# Designing a minibinder for Cas2

The target is the CRISPR-associated endoribonuclease Cas2 from Pseudomonadota.

Target sequence: MSKICFIIAYDISNNKRLQRLQRTVSSHFFQLQYSIYYGTMTRQRMDAFIITMQQIIHPTDDDLRIYEVEPLEQAFVIGKHNDDIMMFSERGQLKL

Starting binder: SKIRVKKGSVVIVQVDADVSDEEAERQALEKLKRFGLSEDFELDPDAPVQDSIDLDGEPVKVLIYIRKRQ

Predicted complex (target, then binder):
């Protein structure tokens, strides 16, 4: 029963669907930005969660992206908060 | 429905909110170059530049980069 790291990013064009999706995602994932979340789930749990999210979003008006990523390795602060880079990659693959 | 699932390394970049999408891309690429990431990462073609709000409540533009394929 292995957990996988996911990023969920969305762009929802209707306020009601936006509020529903945000409440649903935020109950399971850590918010990185207003519409971008990070967390871990098993494959089986994520498959069920995708179905739940599909029932909320509009099939052509909304955009939902899911990235299977390595665990969060680095967060950079360059200057103040607006310069952050968050990298989700295999440990040690990128030299900085 | 428009659900896209991708696997791999991801870099999320925040830039100034009060610029055009084109300037946002320029700023993001500059940040990637400073960290030596520009040769290995490209802007996700399925992820347009997005207007967002950071966790401090400040408006930002957000770009999502994915590792270039071999």
């Amino acid at each position: 029963m292995s957990k996988i790291c996911f990023i969920i990013a969305y762009d929802i064009s209707n306020n009601k669907r936006l509020q529903r999706l945000q409440r649903t995602v935020s109950s399971h994932f850590f918010q990185l930005q207003y519409s971008i979340y990070y967390g871990t789930m098993t494959r089986q749990r994520m498959d069920a969660f995708i179905i739940t999210m599909q029932q909320i979003i509009h099939p052509t008006d909304d955009d939902l992206r899911i990235y299977e990523v390595e665990p969060l390795e680095q967060a950079f602060v360059i200057g103040k908060h607006n310069d952050d880079i968050m990298m989700f990659s295999e440990r040690g693959q990128l030299k900085l | 429905s428009k659900i896209r699932v991708k696997k791999g390394s991801v870099v999320i970049v925040q830039v100034d909110a009060d610029v055009s999408d084109e300037e946002a891309e320029r700023q993001a690429l500059e940040k990637l170059k400073r960290f030596g990431l520009s040769e290995d990462f490209e802007l996700d073609p399925d992820a347009p530049v997005q207007d967002s709000i950071d966790l401090d409540g400040e408006p930002v533009k957000v770009l999502i980069y994915i590792r270039k394929r071999q």

All structures and outcomes here are computed predictions, not measurements, and real binding may differ.

## The binder's loops and strands

What happens when binder serine 9 changes to methionine and alanine 47 to phenylalanine?

Predicted binding is weaker. Both changes add hydrophobic bulk to loops, but neither this candidate nor the starting design docks reliably, so contacts cannot explain the result.

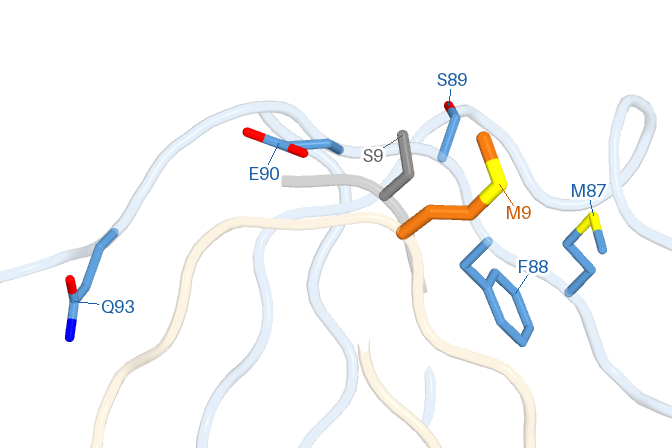
Serine 9 (gray) to methionine (orange), with target Met87, Phe88 and Ser89 in blue. Throughout, dashed lines are the polar contacts of just the one model drawn; only those that persist from model to model count as bonds in the text.

What about valine 62 to alanine and arginine 67 to histidine, both in the binder's fifth strand?

Predicted affinity is about the same, and the binder's placement remains uncertain. The starting design stays the running best.

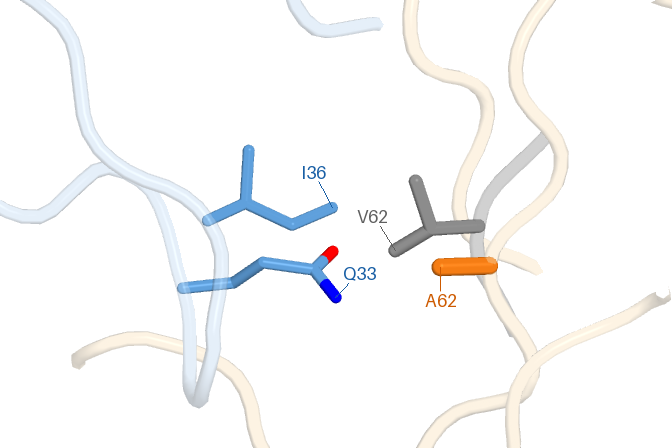
Valine 62 to alanine, with target Gln33 and Ile36.

How does the binder fare with valine 13 to phenylalanine and valine 60 to lysine?

The pair is computed to be neutral. These changes, in the second and fifth strands, leave the docking unresolved and are dropped.

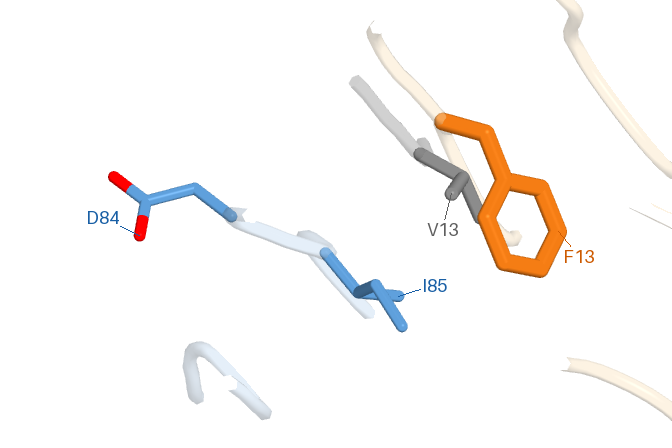
Valine 13 to phenylalanine, with target Asp84 and Ile85.

What follows from changing binder glutamine 14 to asparagine and isoleucine 53 to lysine?

Predicted binding is stronger, and this candidate becomes the running best. A defined interface appears: second-strand Asn14 hydrogen-bonds to target Gln33 and pairs backbones with target Asp84, while fourth-strand Lys53 pairs backbones with target Tyr34 and rests against it. The shorter amide may suit Gln33, but neither change can be credited alone.

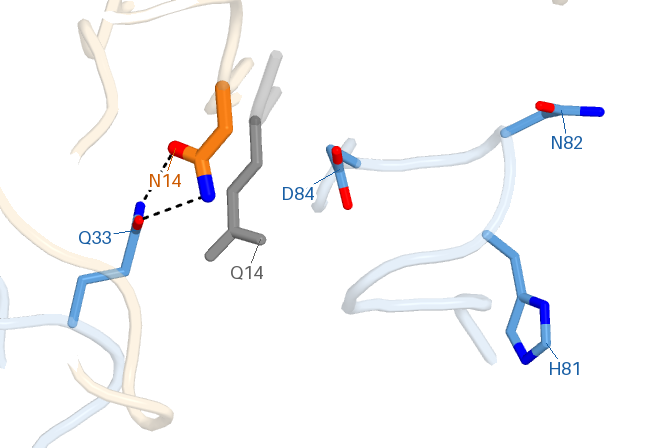
Glutamine 14 to asparagine, with target Gln33 and Asp84.

## The helix and the first strand

What is the effect of binder phenylalanine 35 to tyrosine with lysine 53 to arginine?

The changes are predicted to be harmless but are not kept. In the helix, Tyr35 retains contact with target Ile85 and Leu96 and adds Ile78. Arg53 keeps the backbone bond to target Tyr34 but loses the packing. Elsewhere, binder Leu37 reaches target Leu94 while binder Val10 leaves target Ile7, so gains and losses may cancel.

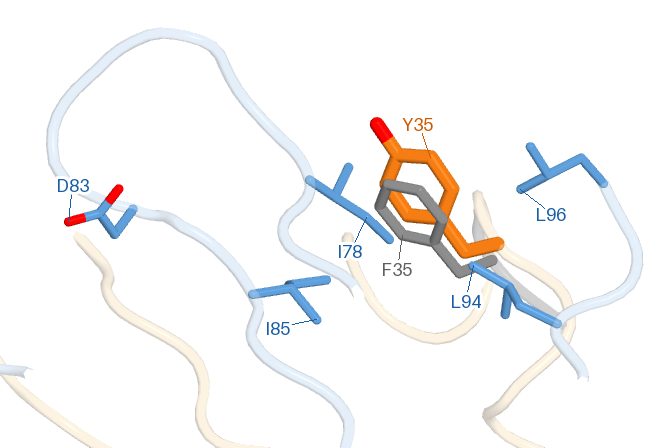
Phenylalanine 35 to tyrosine, with target Ile78, Ile85 and Leu96.

What does lysine 7 to valine do in the binder's first strand?

Predicted affinity decreases. Lys7 lies against target Glu68, and with valine the binder has no dependable placement. A long, positive side chain probably suits that acidic neighbor better than a short, branched one.

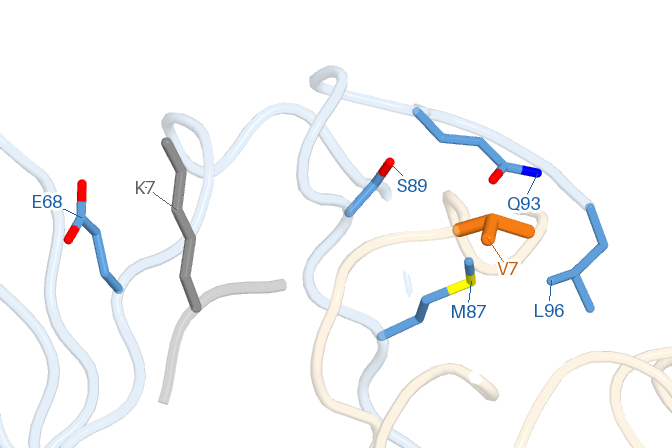
Lysine 7 to valine, overlaid on the earlier pose, with target Glu68.

## The second and fifth strands

How do binder isoleucine 12 to arginine and isoleucine 64 to asparagine perform together?

Predicted binding is far weaker. In the running best, Ile12 nestles among target Ile36, Met86 and Phe88, and Ile64 leans on target Tyr67. The candidate no longer docks clearly, plausibly because it puts charged and polar groups against hydrophobic surfaces.

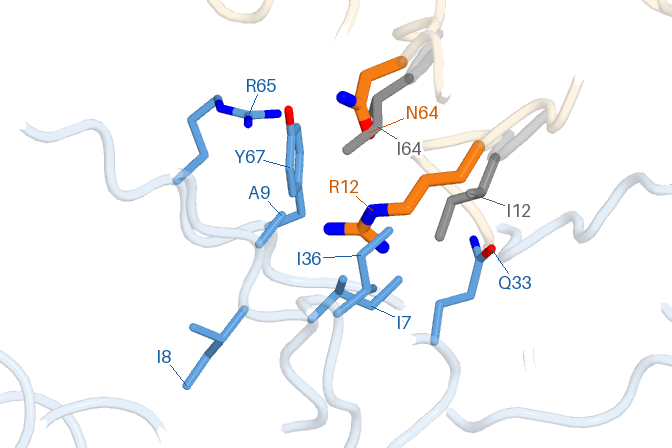
Isoleucine 12 to arginine and isoleucine 64 to asparagine, overlaid on the earlier pose, with target Ile36 and Tyr67.

And binder isoleucine 12 to threonine with phenylalanine 35 to isoleucine?

This candidate is expected to be a weaker binder, and its placement is uncertain. Smaller, polar threonine may fill the patch around target Ile36 poorly, though the ring that meets target Ile85 and Leu96 is also gone.

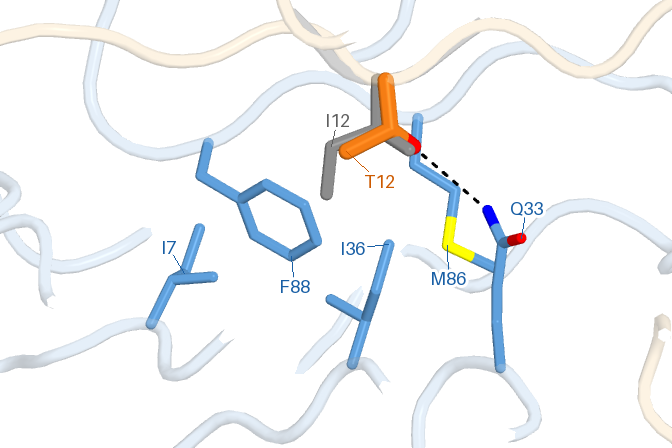
Isoleucine 12 to threonine, with target Ile36, Met86 and Phe88.

What comes of binder aspartate 56 to tyrosine and glutamate 58 to serine?

Predicted affinity is essentially unchanged, and the running best stands. Neither position, in a loop and the adjoining fifth strand, touches the target consistently before or after, which may explain the tolerance. Binder Phe35 loses contact with target Leu96 at no evident cost.

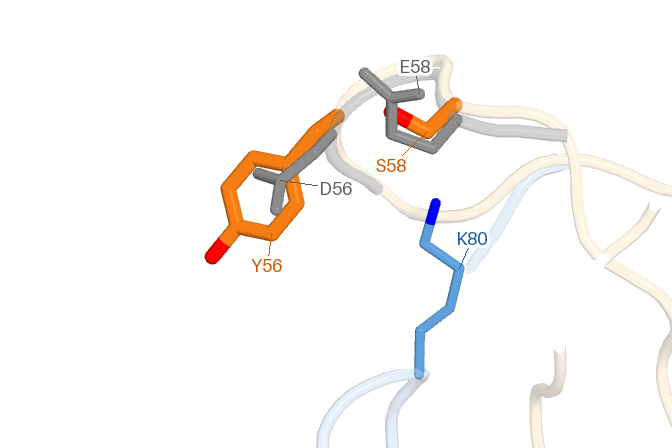
Aspartate 56 to tyrosine and glutamate 58 to serine, with target Lys80.

What if binder isoleucine 12 changes to valine, and isoleucine 64 to valine too?

The pair is computed to be unfavorable, and the docking becomes unreliable. Both side chains stay hydrophobic but lose a carbon, suggesting that reach matters toward target Ile36, Tyr67 or both.

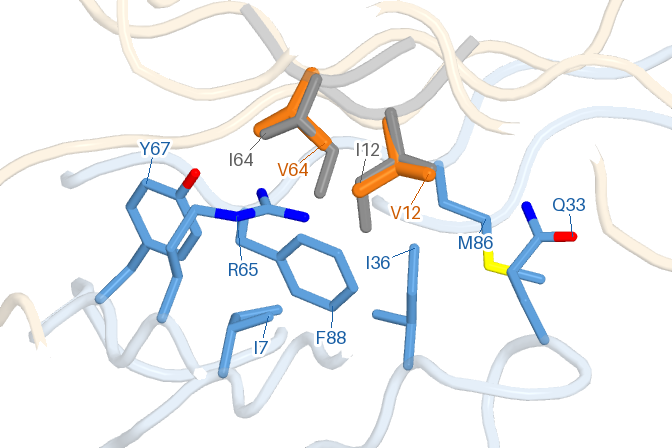
Isoleucines 12 and 64 to valine, with target Ile36, Tyr67 and Met86.

## Around target Asp83 to Phe88

How does phenylalanine 35 to lysine, in the binder's helix, compare?

Predicted affinity increases, and Lys35 joins Asn14 and Lys53 in the running best. It keeps contact with target Ile85 but gives up Leu96. Elsewhere, binder Ser1 gains a hydrogen bond to target Gln54, and binder Ser52 to target Gln33 and the Tyr34 backbone, while binder Val11 and Lys53 lose some packing. Lysine may suit the nearby acidic target Asp83, although no salt bridge appears.

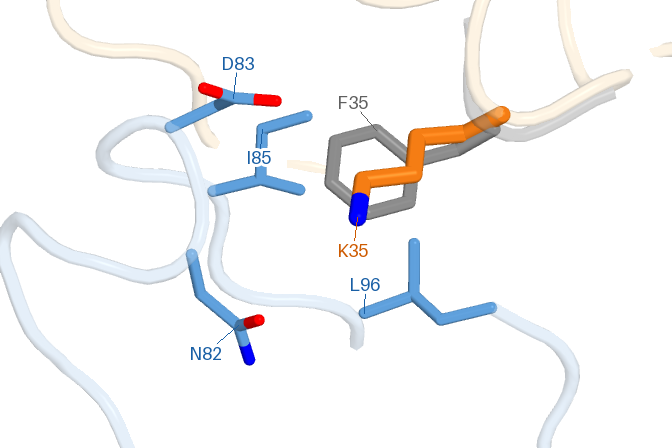
Phenylalanine 35 to lysine, with target Asp83, Ile85 and Leu96.

What results from binder isoleucine 12 to valine with asparagine 14 to leucine?

The combination is predicted to be very harmful, leaving no clear binding arrangement. Leucine cannot make the Asn14 side-chain hydrogen bond to target Gln33, and valine may loosen packing against target Ile7, Ile36 and Met86.

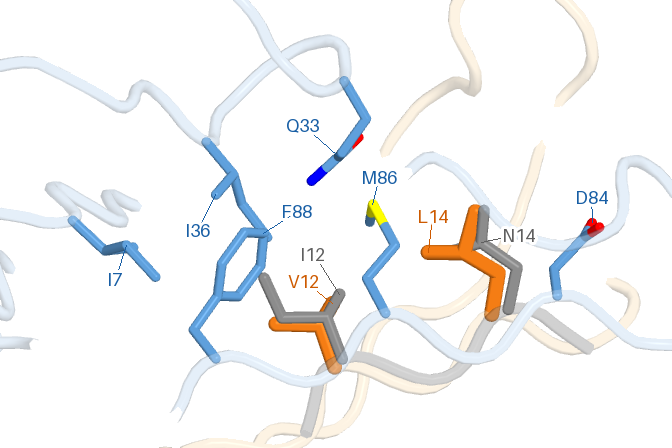
Isoleucine 12 to valine and asparagine 14 to leucine, with target Gln33, Ile36 and Asp84.

How about binder valine 10 to isoleucine with asparagine 14 to methionine?

Predicted affinity decreases sharply, and the docking is unresolved. The amide facing target Gln33 is again missing, while Ile10 may crowd target Ile7 and Tyr67, where Val10 fits. Both Asn14 replacements point to a polar requirement, but neither isolates it.

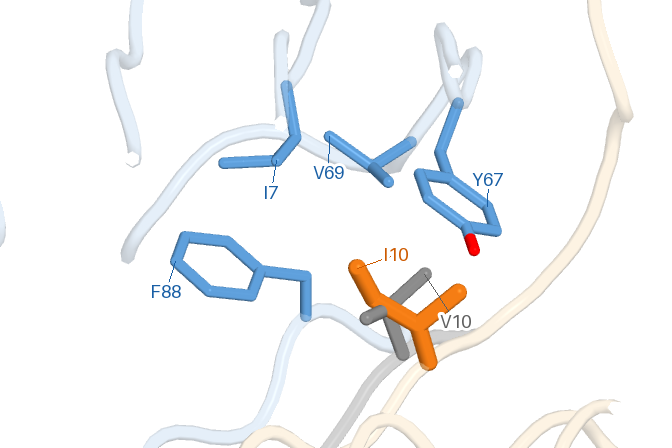
Valine 10 to isoleucine, with target Ile7, Tyr67 and Phe88.

## Around target Glu68 and Tyr67

What does binder lysine 7 to alanine do?

Predicted binding is weaker. Alanine removes a positive charge near target Arg43 but hardly reaches target Glu68, so that contact seems to outweigh any repulsion. Binder Asp44 also leaves target Tyr67, and binder Ser52 loses its bond to target Gln33.

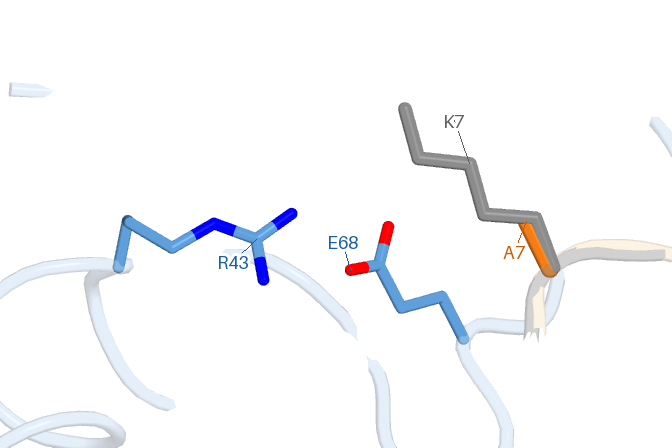
Lysine 7 to alanine, with target Arg43 and Glu68.

How does binder lysine 7 to serine fare alongside isoleucine 64 to methionine?

This candidate is computed to be unfavorable. Met64 still meets target Tyr67, whereas Ser7 only grazes target Glu68, and binder Ser1, Ile12 and Asp44 lose contacts. Given the alanine result, losing lysine is the likelier cause.

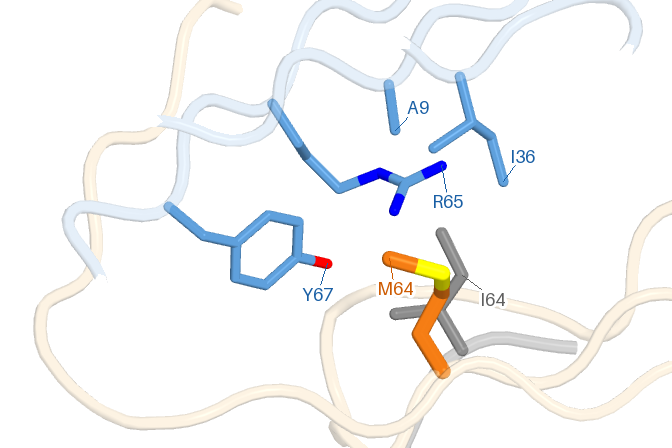
Isoleucine 64 to methionine, with target Arg65 and Tyr67.

What happens with binder lysine 7 to tyrosine and lysine 31 to tyrosine?

The candidate is expected to be a much weaker binder and cannot be placed reliably. Besides the lysine at target Glu68, it loses helix residue Lys31, which touches target Asp83 and hydrogen-bonds to its backbone. Neutral rings probably suit these acidic sites less than flexible, positive chains.

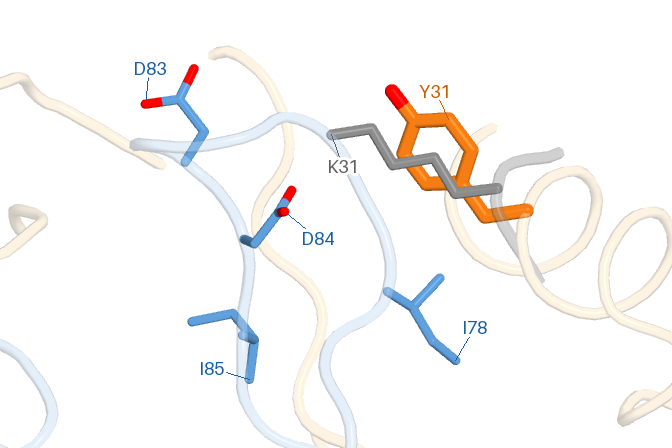
Lysine 31 to tyrosine, with target Ile78 and Asp83.

## The fourth strand

What is the effect of binder aspartate 51 to glutamate?

Predicted affinity decreases. Asp51 only brushes target Tyr34, and Glu51 makes no lasting contact, so the local picture explains little. Binder Ser1 and Ser52 lose their bonds to target Gln54 and Gln33, respectively, hinting at an indirect effect.

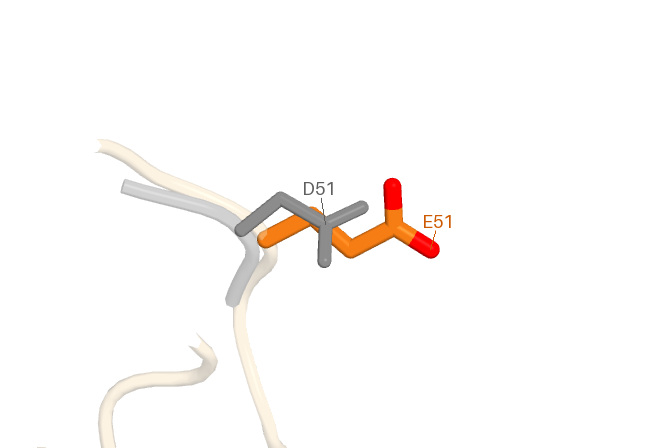
Aspartate 51 to glutamate, with no target residue close enough to draw.

What follows from binder valine 11 to alanine and serine 52 to aspartate?

Predicted binding is far stronger, and both changes are kept. Asp52 retains the hydrogen bond to target Gln33, trades the bond to the Tyr34 backbone for bonds to Ser35 and its backbone, and lies against both residues. Binder Gln50 gains a bond to target Arg65, while binder Ser1 and Ile3 lose contacts.

Val11 rested on target Met87, whereas Ala11 skims target Phe76. The binder's second strand now pairs with target Gln74, Phe76 and Ile78 instead of Asp84, Met86 and Phe88. Both the carboxylate's hydrogen bonds and this rearrangement may contribute; the two changes are not tested apart.

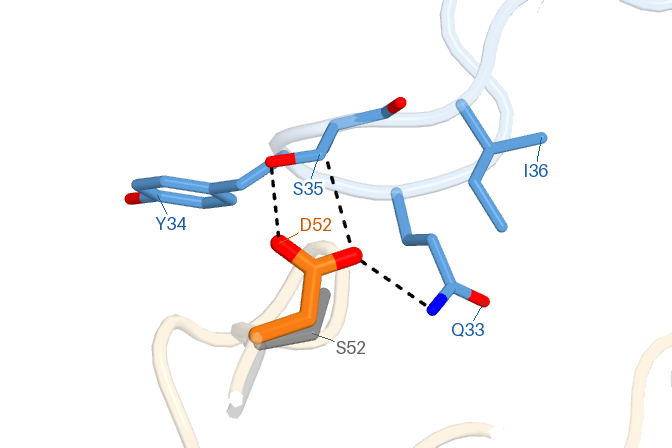
Serine 52 to aspartate, with target Gln33, Tyr34 and Ser35.

## The whole interface

The overall best carries Ala11, Asn14, Lys35, Asp52 and Lys53. Its interface is confidently modelled, and its predicted binding is far stronger than the starting design's.

Final binder: SKIRVKKGSVAIVNVDADVSDEEAERQALEKLKRKGLSEDFELDPDAPVQDDKDLDGEPVKVLIYIRKRQ

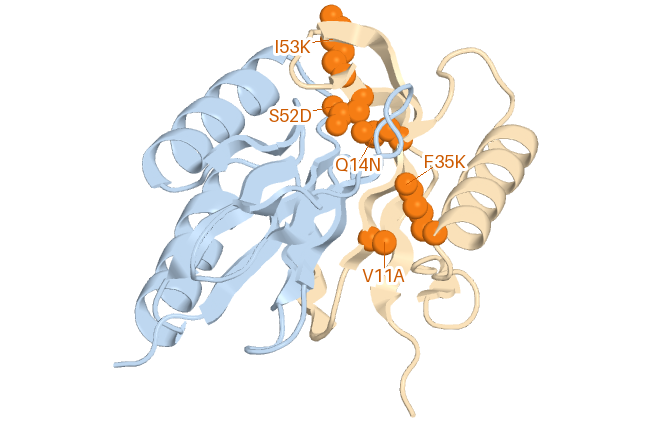
The final complex, with the target pale blue, the binder pale orange and changed side chains as orange spheres.

The predictions favor a binder that pairs its strands with the target backbone along Leu64 to Glu68, along Gln74 to Ile78 and at Tyr34. They favor hydrophobic binder Val10, Ile12 and Ile64 against target Ile36 and Tyr67, and short hydrogen-bonding Asn14 and Asp52 around target Gln33 and Ser35, alongside a small Ala11. These preferences come from paired changes.

Single changes support lysine at binder position 7, beside target Glu68, and at 35, beside target Asp83 and Ile85; the case for binder Lys31 is less direct. The predictions argue against replacing binder Lys7, shrinking positions 12 and 64 or making them polar, making 14 hydrophobic, and lengthening Asp51.